# Nanobody variants against the CRISPR-associated protein Cas6/Cse3/CasE

The target is the type I-E CRISPR-associated protein Cas6/Cse3/CasE from an unclassified Chromohalobacter.

Target sequence: MIVHYHEAAVVCHPGNPAGKLPTLEDHHKTAWQLFSGGDDYPGQARPFIFRAEPLGNNQCLFLVRSAEPFENARPCQLVLEEGAELALEWVMVPTVSTRLGPQGERLPRSRRVVAPQERWREVAQARIERHGFRVQEDTLKALPLGQVKHHRHRAGQAELMMGSAKLVVSNPLSAASAWLDGVAKMRAYGMGMLCRVR

Starting nanobody, numbered sequentially along the chain: QVQLQESGGGLVQAGGSLRLSCAASGSTEDFSLSDWDRQAPGKQRELVATITLDGQTAYADSVKGRFTISRDNAKNTVYLQMNSLKPEDTAVYYCNARDQFFRFRNNDYWGQGTQVTVSS

In silico complex, binder last:
């Protein structure tokens, strides 16, 4: 199976005020600016995924991927066949669902909580393996990346990690969907883009 | 161990050009030559140019249109072509080789740097 897509790499400042760290909302707005010049499409699905890599000195490398062409993107392809081997990395929040409250009470609805760090490899593996990949034994790593604010003027932070593994394609159609749509929650904020590691 | 050797720096008049080179040697199979950074006296180190594993390039705004990064995989070398040089381009220029699993700079190899001085 061949996946056709478009991808751009851009070094920019992520729009945060001088002297402040960028928030996930800053990354979200910057990614939209890079894709379409800043237009949200209310009521429509986001037509791209992205990753914001901090570079220091308030610089970020943005990688933006879409099935659709866009300004400064180049056409790309990825061959996905069952049994094909790929080394991939992705940024995610290491959360799991629970029906337990903060004091151990049973809740009527699930909530998301950050998993204990000793479980982060398990969480990363479970996430990628539901998307048409199998992790090659002993290659999965989960690297803590720290916390980032969601919004500048509201409470809330996200705990980030990078998953990294050598993978085997177990389902080419599912893997292709993951390549274009991402594999984790918070994709609007730059989580879950599968990137090749060399 | 990866060893990096930058070359091509020097003194040049404003409006001139230089081409920097960075050659990697040693155990390079797990690393990618990817970035040029610079550091001027009293300033923080900043990224100048990057090249991705699949050959996409990206540049800091201050050098976009004037600088070009390229890589020769056969020679294990990365280049920075610097045109239309300005006095504010005066800095020590560093190349790096990034670990295949960590795209963040904390686990990279860096060269010793090469001085670029642009006179007015």
């Amino acid at each position: 199976m061949i996946v056709h897509y478009h991808e751009a790499a851009v070094v920019c400042h992520p729009g945060n005020p001088a002297g402040k760290l960028p928030t996930l909302e800053d990354h979200h707005k910057t990614a939209w600016q890079l894709f379409s010049g800043g237009d949200d499409y209310p009521g429509q699905a986001r037509p791209f995924i992205f990753r914001a890599e901090p570079l220091g000195n308030n610089q970020c490398l943005f990688l933006v991927r879409s099935a659709e062409p866009f300004e400064n993107a180049r056409p790309c392809q990825l061959v996905l066949e069952e049994g094909a081997e790929l080394a991939l990395e992705w940024v995610m929040v290491p959360t799991v669902s629970t029906r337990l409250g903060p004091q151990g009470e049973r809740l009527p609805r699930s909530r998301r909580v950050v998993a204990p760090q000793e479980r982060w490899r398990e969480v990363a593996q479970a996430r990628i393996e539901r998307h048409g990949f199998r992790v090659q034994e002993d290659t999965l790593k989960a690297l803590p990346l720290g916390q980032v604010k969601h919004h500048r003027h509201r409470a809330g932070q996200a705990e980030l990690m990078m998953g990294s593994a050598k993978l085997v394609v177990s389902n080419p159609l599912s893997a292709a969907s993951a390549w274009l749509d991402g594999v984790a929650k918070m994709r609007a904020y730059g989580m879950g883009m599968l990137c090749r590691v060399r | 161990q990866v060893q990096l050797q930058e070359s091509g720096g020097g003194l040049v008049q404003a409006g001139g050009s230089l081409r920097l080179s960075c050659a990697a040697s040693g155990s390079t199979e797990d690393f990618s030559l990817s970035d040029w950074d610079r550091q001027a006296p009293g300033k923080q180190r900043e990224l100048v140019a990057t090249i991705t594993l699949d050959g996409q390039t990206a540049y800091a705004d201050s050098v976009k249109g004037r600088f070009t990064i390229s890589r020769d995989n056969a020679k294990n070398t990365v280049y920075l072509q610097m045109n239309s040089l300005k006095p504010e381009d005066t800095a020590v220029y560093y190349c790096n080789a990034r670990d295949q699993f960590f795209r963040f700079r904390n686990n990279d190899y860096w060269g010793q740097g090469t001085q670029v001085t642009v006179s007015s």

All structures and binding effects described here come from computation rather than measurement.

## Q56->T/Q100->K

Q56->T/Q100->K is predicted to preserve the affinity of the starting design, which serves as the first reference. In CDR2, threonine grazes target E7, A9 and R74, much as glutamine does. In CDR3, K100 gives up the glutamine's packing against target V197 and R198 for slight contact with E89. The reference is unchanged.

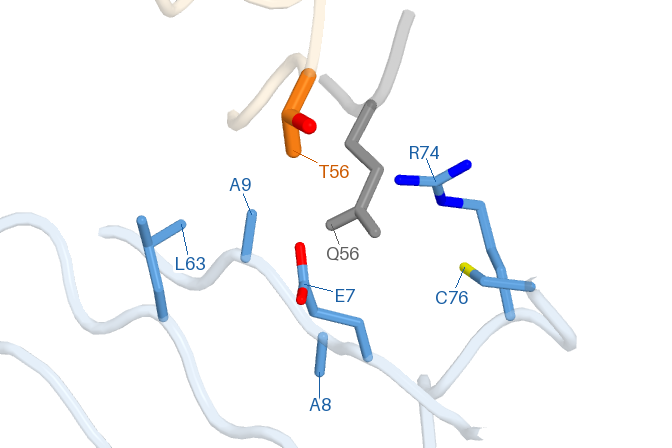
Q56->T beside target E7, A9, L63 and R74, with the old side chain gray, the new one orange and target residues blue. The close-ups each come from a single predicted structure, whose polar contacts are dashed; the text follows the consensus of the predictions, so the two can differ.

## Y59->F/R103->K

Variant Y59->F/R103->K gives predicted affinity parity. CDR2 position 59 only brushes target V11, with or without its hydroxyl. In CDR3, R103 rests against target E89, whereas lysine forms salt bridges with E53 and E89 but lies near the like-charged R51, which may offset them. Neither replacement is kept.

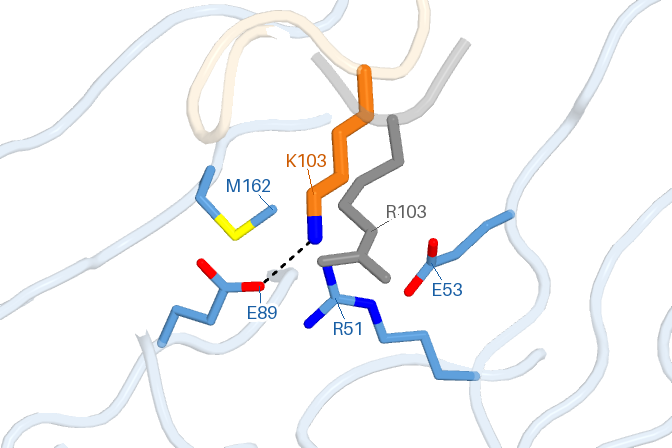
R103->K near target R51, E53 and E89, with the old binder laid onto the new pose.

## L53->S/Q56->T

The L53->S/Q56->T variant is expected to bind less tightly than the reference. It cannot be placed reliably on the target and is dropped. Since T56 was tolerated earlier, the likelier cause is the small, polar serine, which removes the CDR2 leucine's nonpolar contact with target V197 and R198.

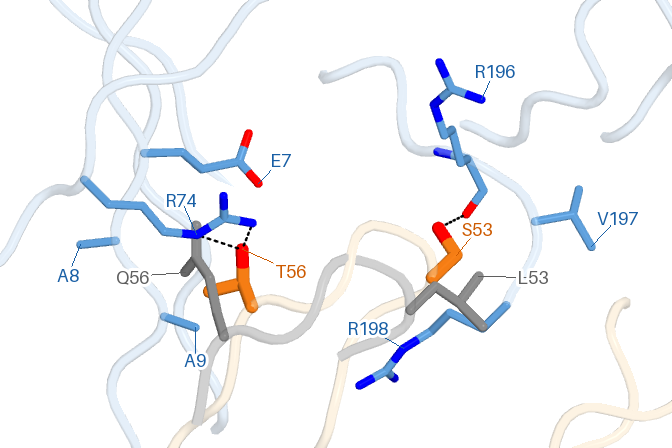
L53->S/Q56->T with target E7, A9, R74, V197 and R198.

## S32->P

S32->P is predicted to leave affinity about the same. The CDR1 serine has no persistent target contact, while proline lies against target R198. Binder F104 meanwhile loses its packing with target M162, possibly cancelling any benefit. Serine stays.

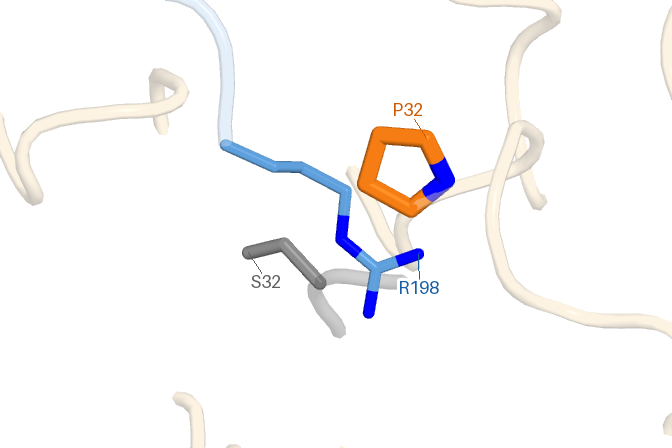
S32->P beside target R198.

## Q56->K/R103->K

Variant Q56->K/R103->K gives a large predicted affinity loss. No dependable binding mode emerges, and the variant is discarded. K103 was tolerated alongside F59, so suspicion falls on K56, which would bring a positive charge toward target A9 and R74, although the pairing itself could be responsible.

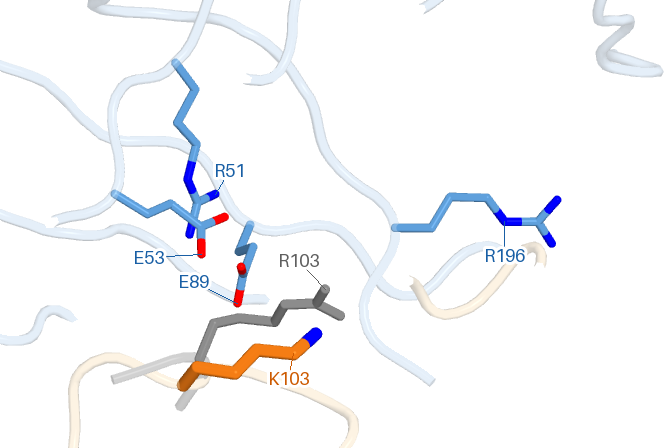
R103->K near target R51, E53 and E89, with the variant laid onto the earlier design's pose.

## Q56->L

The Q56->L variant is predicted to bind more tightly than the reference. Where glutamine only skims the surface, leucine settles against target E7, A9 and R74. A nonpolar side chain plausibly suits the alanine methyl group and the aliphatic stems of the two charged residues. This variant becomes the reference.

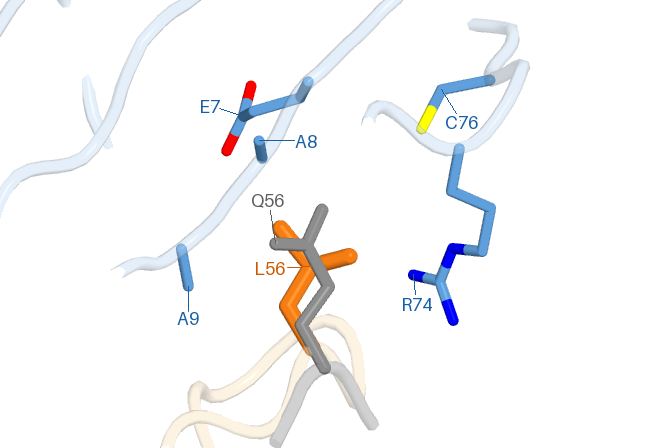
Q56->L among target E7, A8, A9 and R74.

## L53->D/L56->Y/T57->K

L53->D/L56->Y/T57->K is predicted to reduce affinity sharply. No reliable complex is obtained. The variant exchanges the leucine against target V197 and R198 for a carboxylate, enlarges the residue against E7, A9 and R74, and adds a charge where T57 grazes A9. These effects cannot be separated, and none of the replacements is kept.

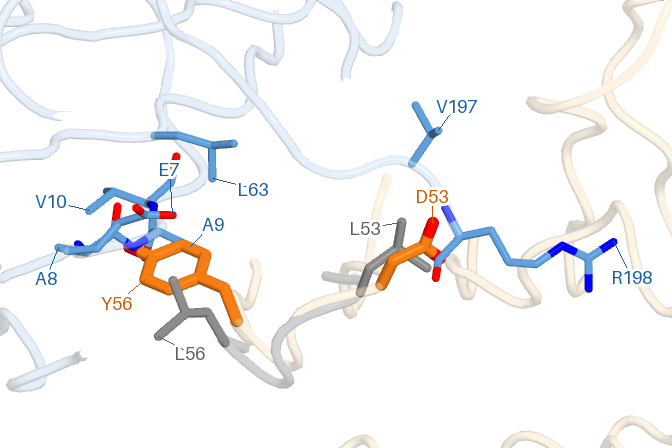
L56->Y and L53->D near target E7, A9, V197 and R198, with the variant laid onto the earlier design's pose.

## Q100->R

Variant Q100->R gives predicted parity with the reference. Glutamine lies against target R198, whereas arginine makes only glancing contact with E89 and V197. Its charge finds no salt bridge, and glutamine is retained.

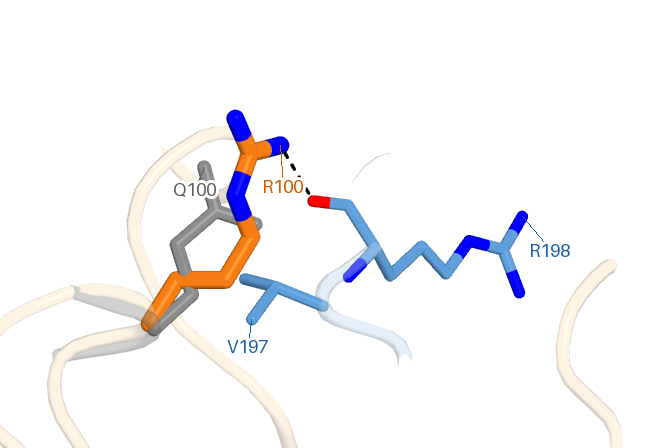
Q100->R beside target V197 and R198.

## F31->S/T52->V

The F31->S/T52->V variant is expected to bind about as tightly as the reference. CDR1 position 31 loses a marginal contact with target R198. In CDR2, threonine brushes target A9 and L63, and the similarly sized valine brushes L61 and L63, so neither engages this nonpolar patch closely. The reference stands.

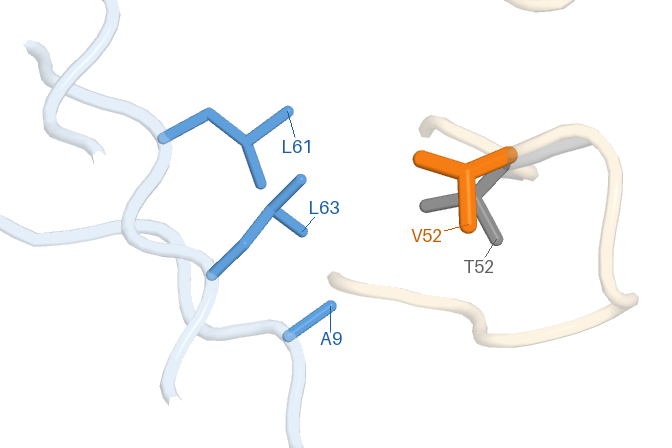
T52->V near target A9, L61 and L63.

## S34->A/T52->F/F101->L

S34->A/T52->F/F101->L is predicted to enhance affinity greatly. F52 fits against target A9 and L63, which threonine hardly reaches. In CDR3, F101 lies against target S164 in the reference, whereas L101 nestles among R51, E89, C195 and V197 and makes a backbone hydrogen bond to E89. CDR1 position 34 has no lasting target contact in either form.

Binder D54 also gains a salt bridge with target R74, and F102 gains packing with E53, while the binder's L53 loses target V197 and R103 loses a salt bridge to target E53. Better fit in both loops is a plausible explanation, but no single replacement can be credited. All three enter the reference.

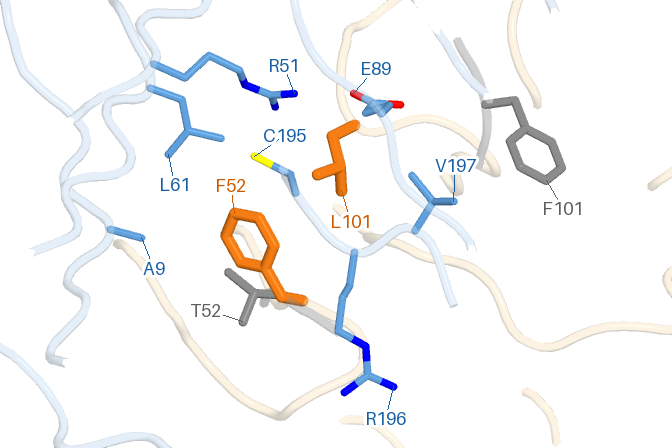
F101->L and T52->F with target A9, R51, E89, C195 and V197, with the old binder laid onto the new pose.

## D30->G/L53->F

Variant D30->G/L53->F gives a predicted affinity gain. Binder L53 contacts only target R198 in the reference, whereas phenylalanine spans R196, V197 and R198. Glycine removes a faint CDR1 contact with R198. Binder R98 loses a salt bridge to target E53, and Q100 loses packing with M162. The ring's broader coverage may outweigh these losses, though it is not tested alone. Both replacements are carried forward.

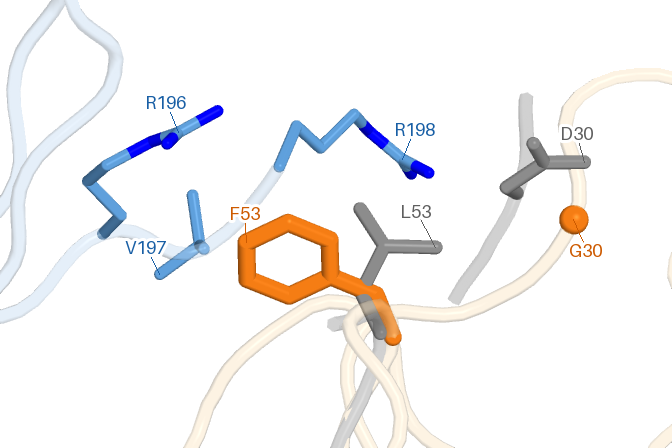
L53->F and D30->G beside target R196, V197 and R198.

## Q100->K

The Q100->K variant is predicted to bind far less tightly than the reference. Both residues touch the target only lightly, around E89 and V197, so local contacts explain little. Elsewhere, binder S32 and F53 lose packing with target V197 and L101 loses its hydrogen bond to E89, while F102 picks up K141 and L143. Lysine and arginine were tolerated here in earlier backgrounds, suggesting a penalty specific to the present loop arrangement. Glutamine stays.

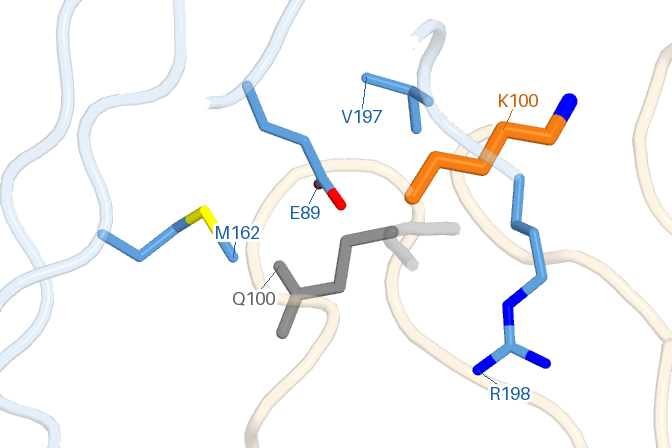
Q100->K near target E89, M162, V197 and R198.

## D99->E/L101->Y/R103->S

D99->E/L101->Y/R103->S is predicted to reduce affinity. Position 99 remains peripheral. Y101 keeps the backbone bond to target E89 and adds a hydrogen bond to the R196 backbone, but no longer packs with R51 or E89. S103 lacks the arginine's backbone bond to target E53 and its contact with L55. The lost packing may outweigh the new bond, and the variant is not kept.

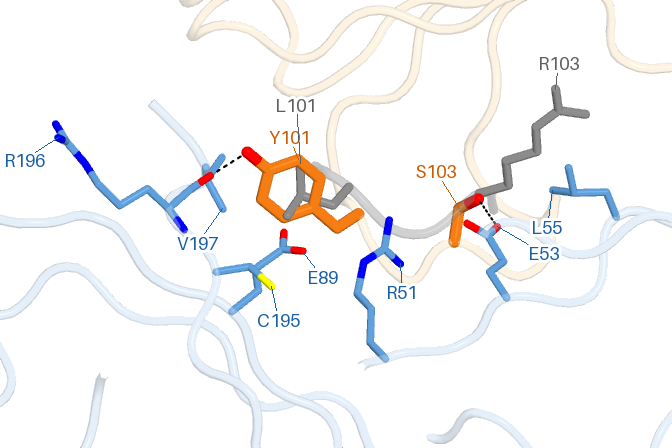
L101->Y and R103->S with target R51, E53, L55, E89 and R196.

## F31->E/R103->G

Variant F31->E/R103->G gives a predicted affinity loss. E31 forms a salt bridge with target R198, where phenylalanine has no stable contact. G103 makes a backbone bond to target E89 in place of the arginine's contacts with E53 and L55. Binder F53 also loses target R196 and V197, and S32 loses packing with V197, so the new salt bridge appears insufficient compensation. The reference is retained.

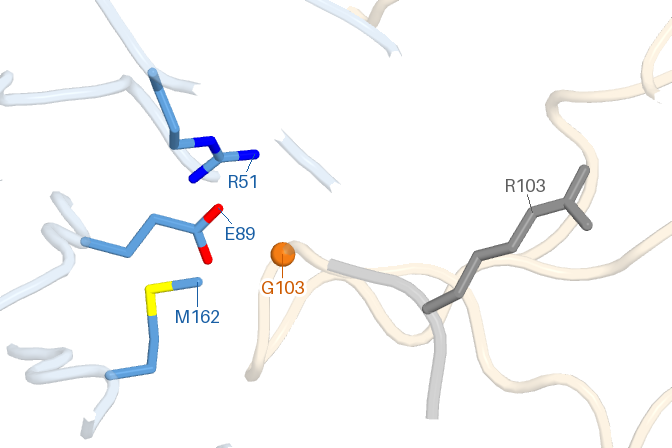
R103->G near target R51, E89 and M162, with the old binder laid onto the new pose.

## F52->L/L101->R/F104->I

The F52->L/L101->R/F104->I variant is expected to bind less tightly than the reference. L52 loses the ring's contact with target A9 and L63, and I104 only grazes L143 and L145, which F104 engages closely. R101 forms a salt bridge with target E53 but approaches the like-charged R51, and binder R103 loses its bond to E53. Reduced nonpolar contact and repulsion could both contribute. The variant is set aside.

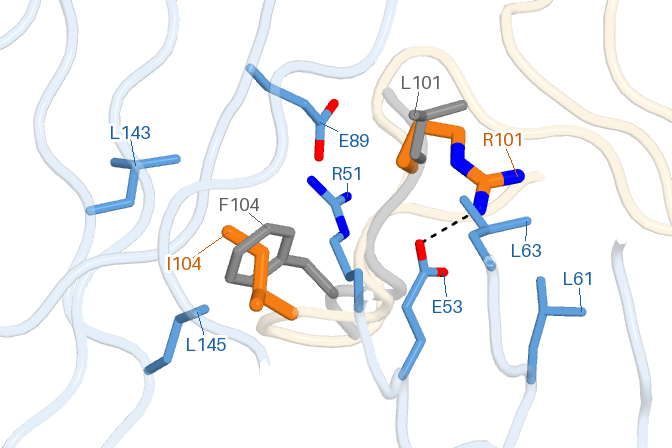
L101->R and F104->I with target R51, E53, E89, L143 and L145.

## F102->H

F102->H is predicted to reduce affinity severely. The CDR3 phenylalanine sits among target R51, E53, L145 and M162, with a backbone hydrogen bond to E89. Histidine instead lies against L143, and binder F53 loses target R196 and V197. The smaller, more polar ring apparently fails to anchor the loop, so phenylalanine stays.

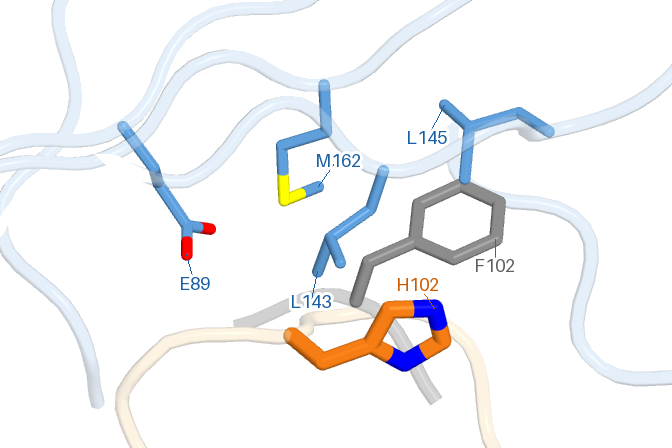
F102->H near target E89, L143, L145 and M162.

## F53->N/A58->S

Variant F53->N/A58->S gives a large predicted affinity loss. The complex cannot be modelled with confidence. Both replacements make a nonpolar CDR2 contact polar, F53 against target R196 to R198 and A58 against A9 and V10. Either could be responsible, and neither is kept.

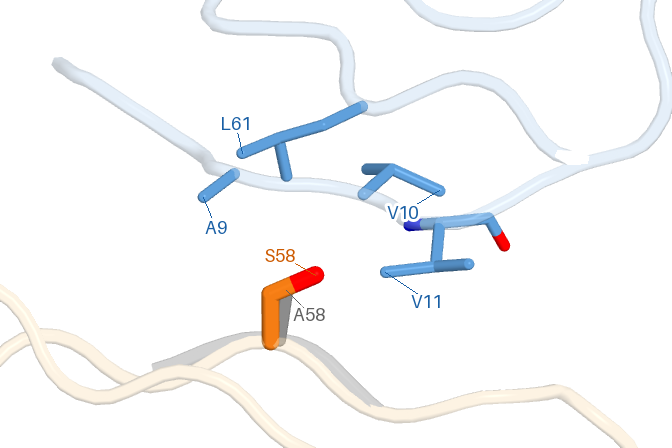
A58->S near target A9, V10 and V11, with the variant laid onto the earlier design's pose.

## A58->Y/F102->M

The A58->Y/F102->M variant is predicted to bind far less tightly than the reference. Its placement on the target is uncertain. Tyrosine may crowd target A9 and V10, and flexible methionine may poorly replace the ring beside L145 and M162, but their effects are not isolated. The reference is unchanged.

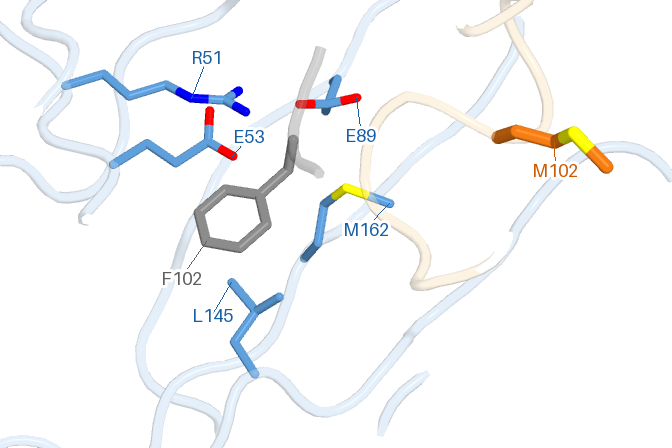
F102->M near target R51, E53, L145 and M162, with the variant laid onto the earlier design's pose.

## Final design and target preferences

The best design carries D30->G/S34->A/T52->F/L53->F/Q56->L/F101->L. Its modelled interface is confident, and its predicted affinity is far higher than that of the starting design.

Final sequence: QVQLQESGGGLVQAGGSLRLSCAASGSTEGFSLADWDRQAPGKQRELVATIFFDGLTAYADSVKGRFTISRDNAKNTVYLQMNSLKPEDTAVYYCNARDQLFRFRNNDYWGQGTQVTVSS

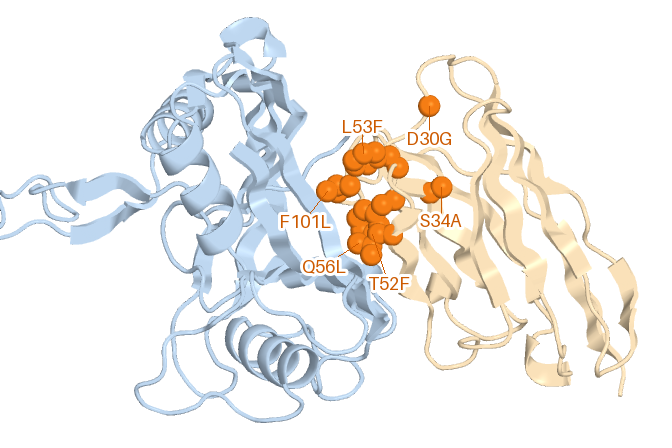
The final complex, with the target pale blue, the binder pale orange and side chains that differ from the start as orange spheres.

The predictions favor nonpolar CDR2 side chains: phenylalanine at 52 against target A9 and L63, phenylalanine at 53 across R196 to R198, leucine at 56 against E7, A9 and R74, and a small alanine at 58 against A9 and V10. Binder D54 adds a salt bridge to target R74, S32 bonds to the V197 backbone, and framework L47 covers V11 and L55.

In CDR3, they favor leucine at 101 beside target R51, E89 and C195, and phenylalanines at 102 and 104 over the patch formed by L143, L145 and M162. Backbone hydrogen bonds join binder 101 and 102 to target E89, and R103 to E53. Of these side-chain preferences, only L56 and F102 are supported by single replacements.

The predictions disfavor histidine at binder position 102 and, in the final background, lysine at 100. Variants with polar residues at 53, lysine at 56, serine or tyrosine at 58, or very small residues at 103 also fare worse, though always with other replacements present. Despite the target's many charges, new salt bridges that come at the expense of packing bring no predicted gain.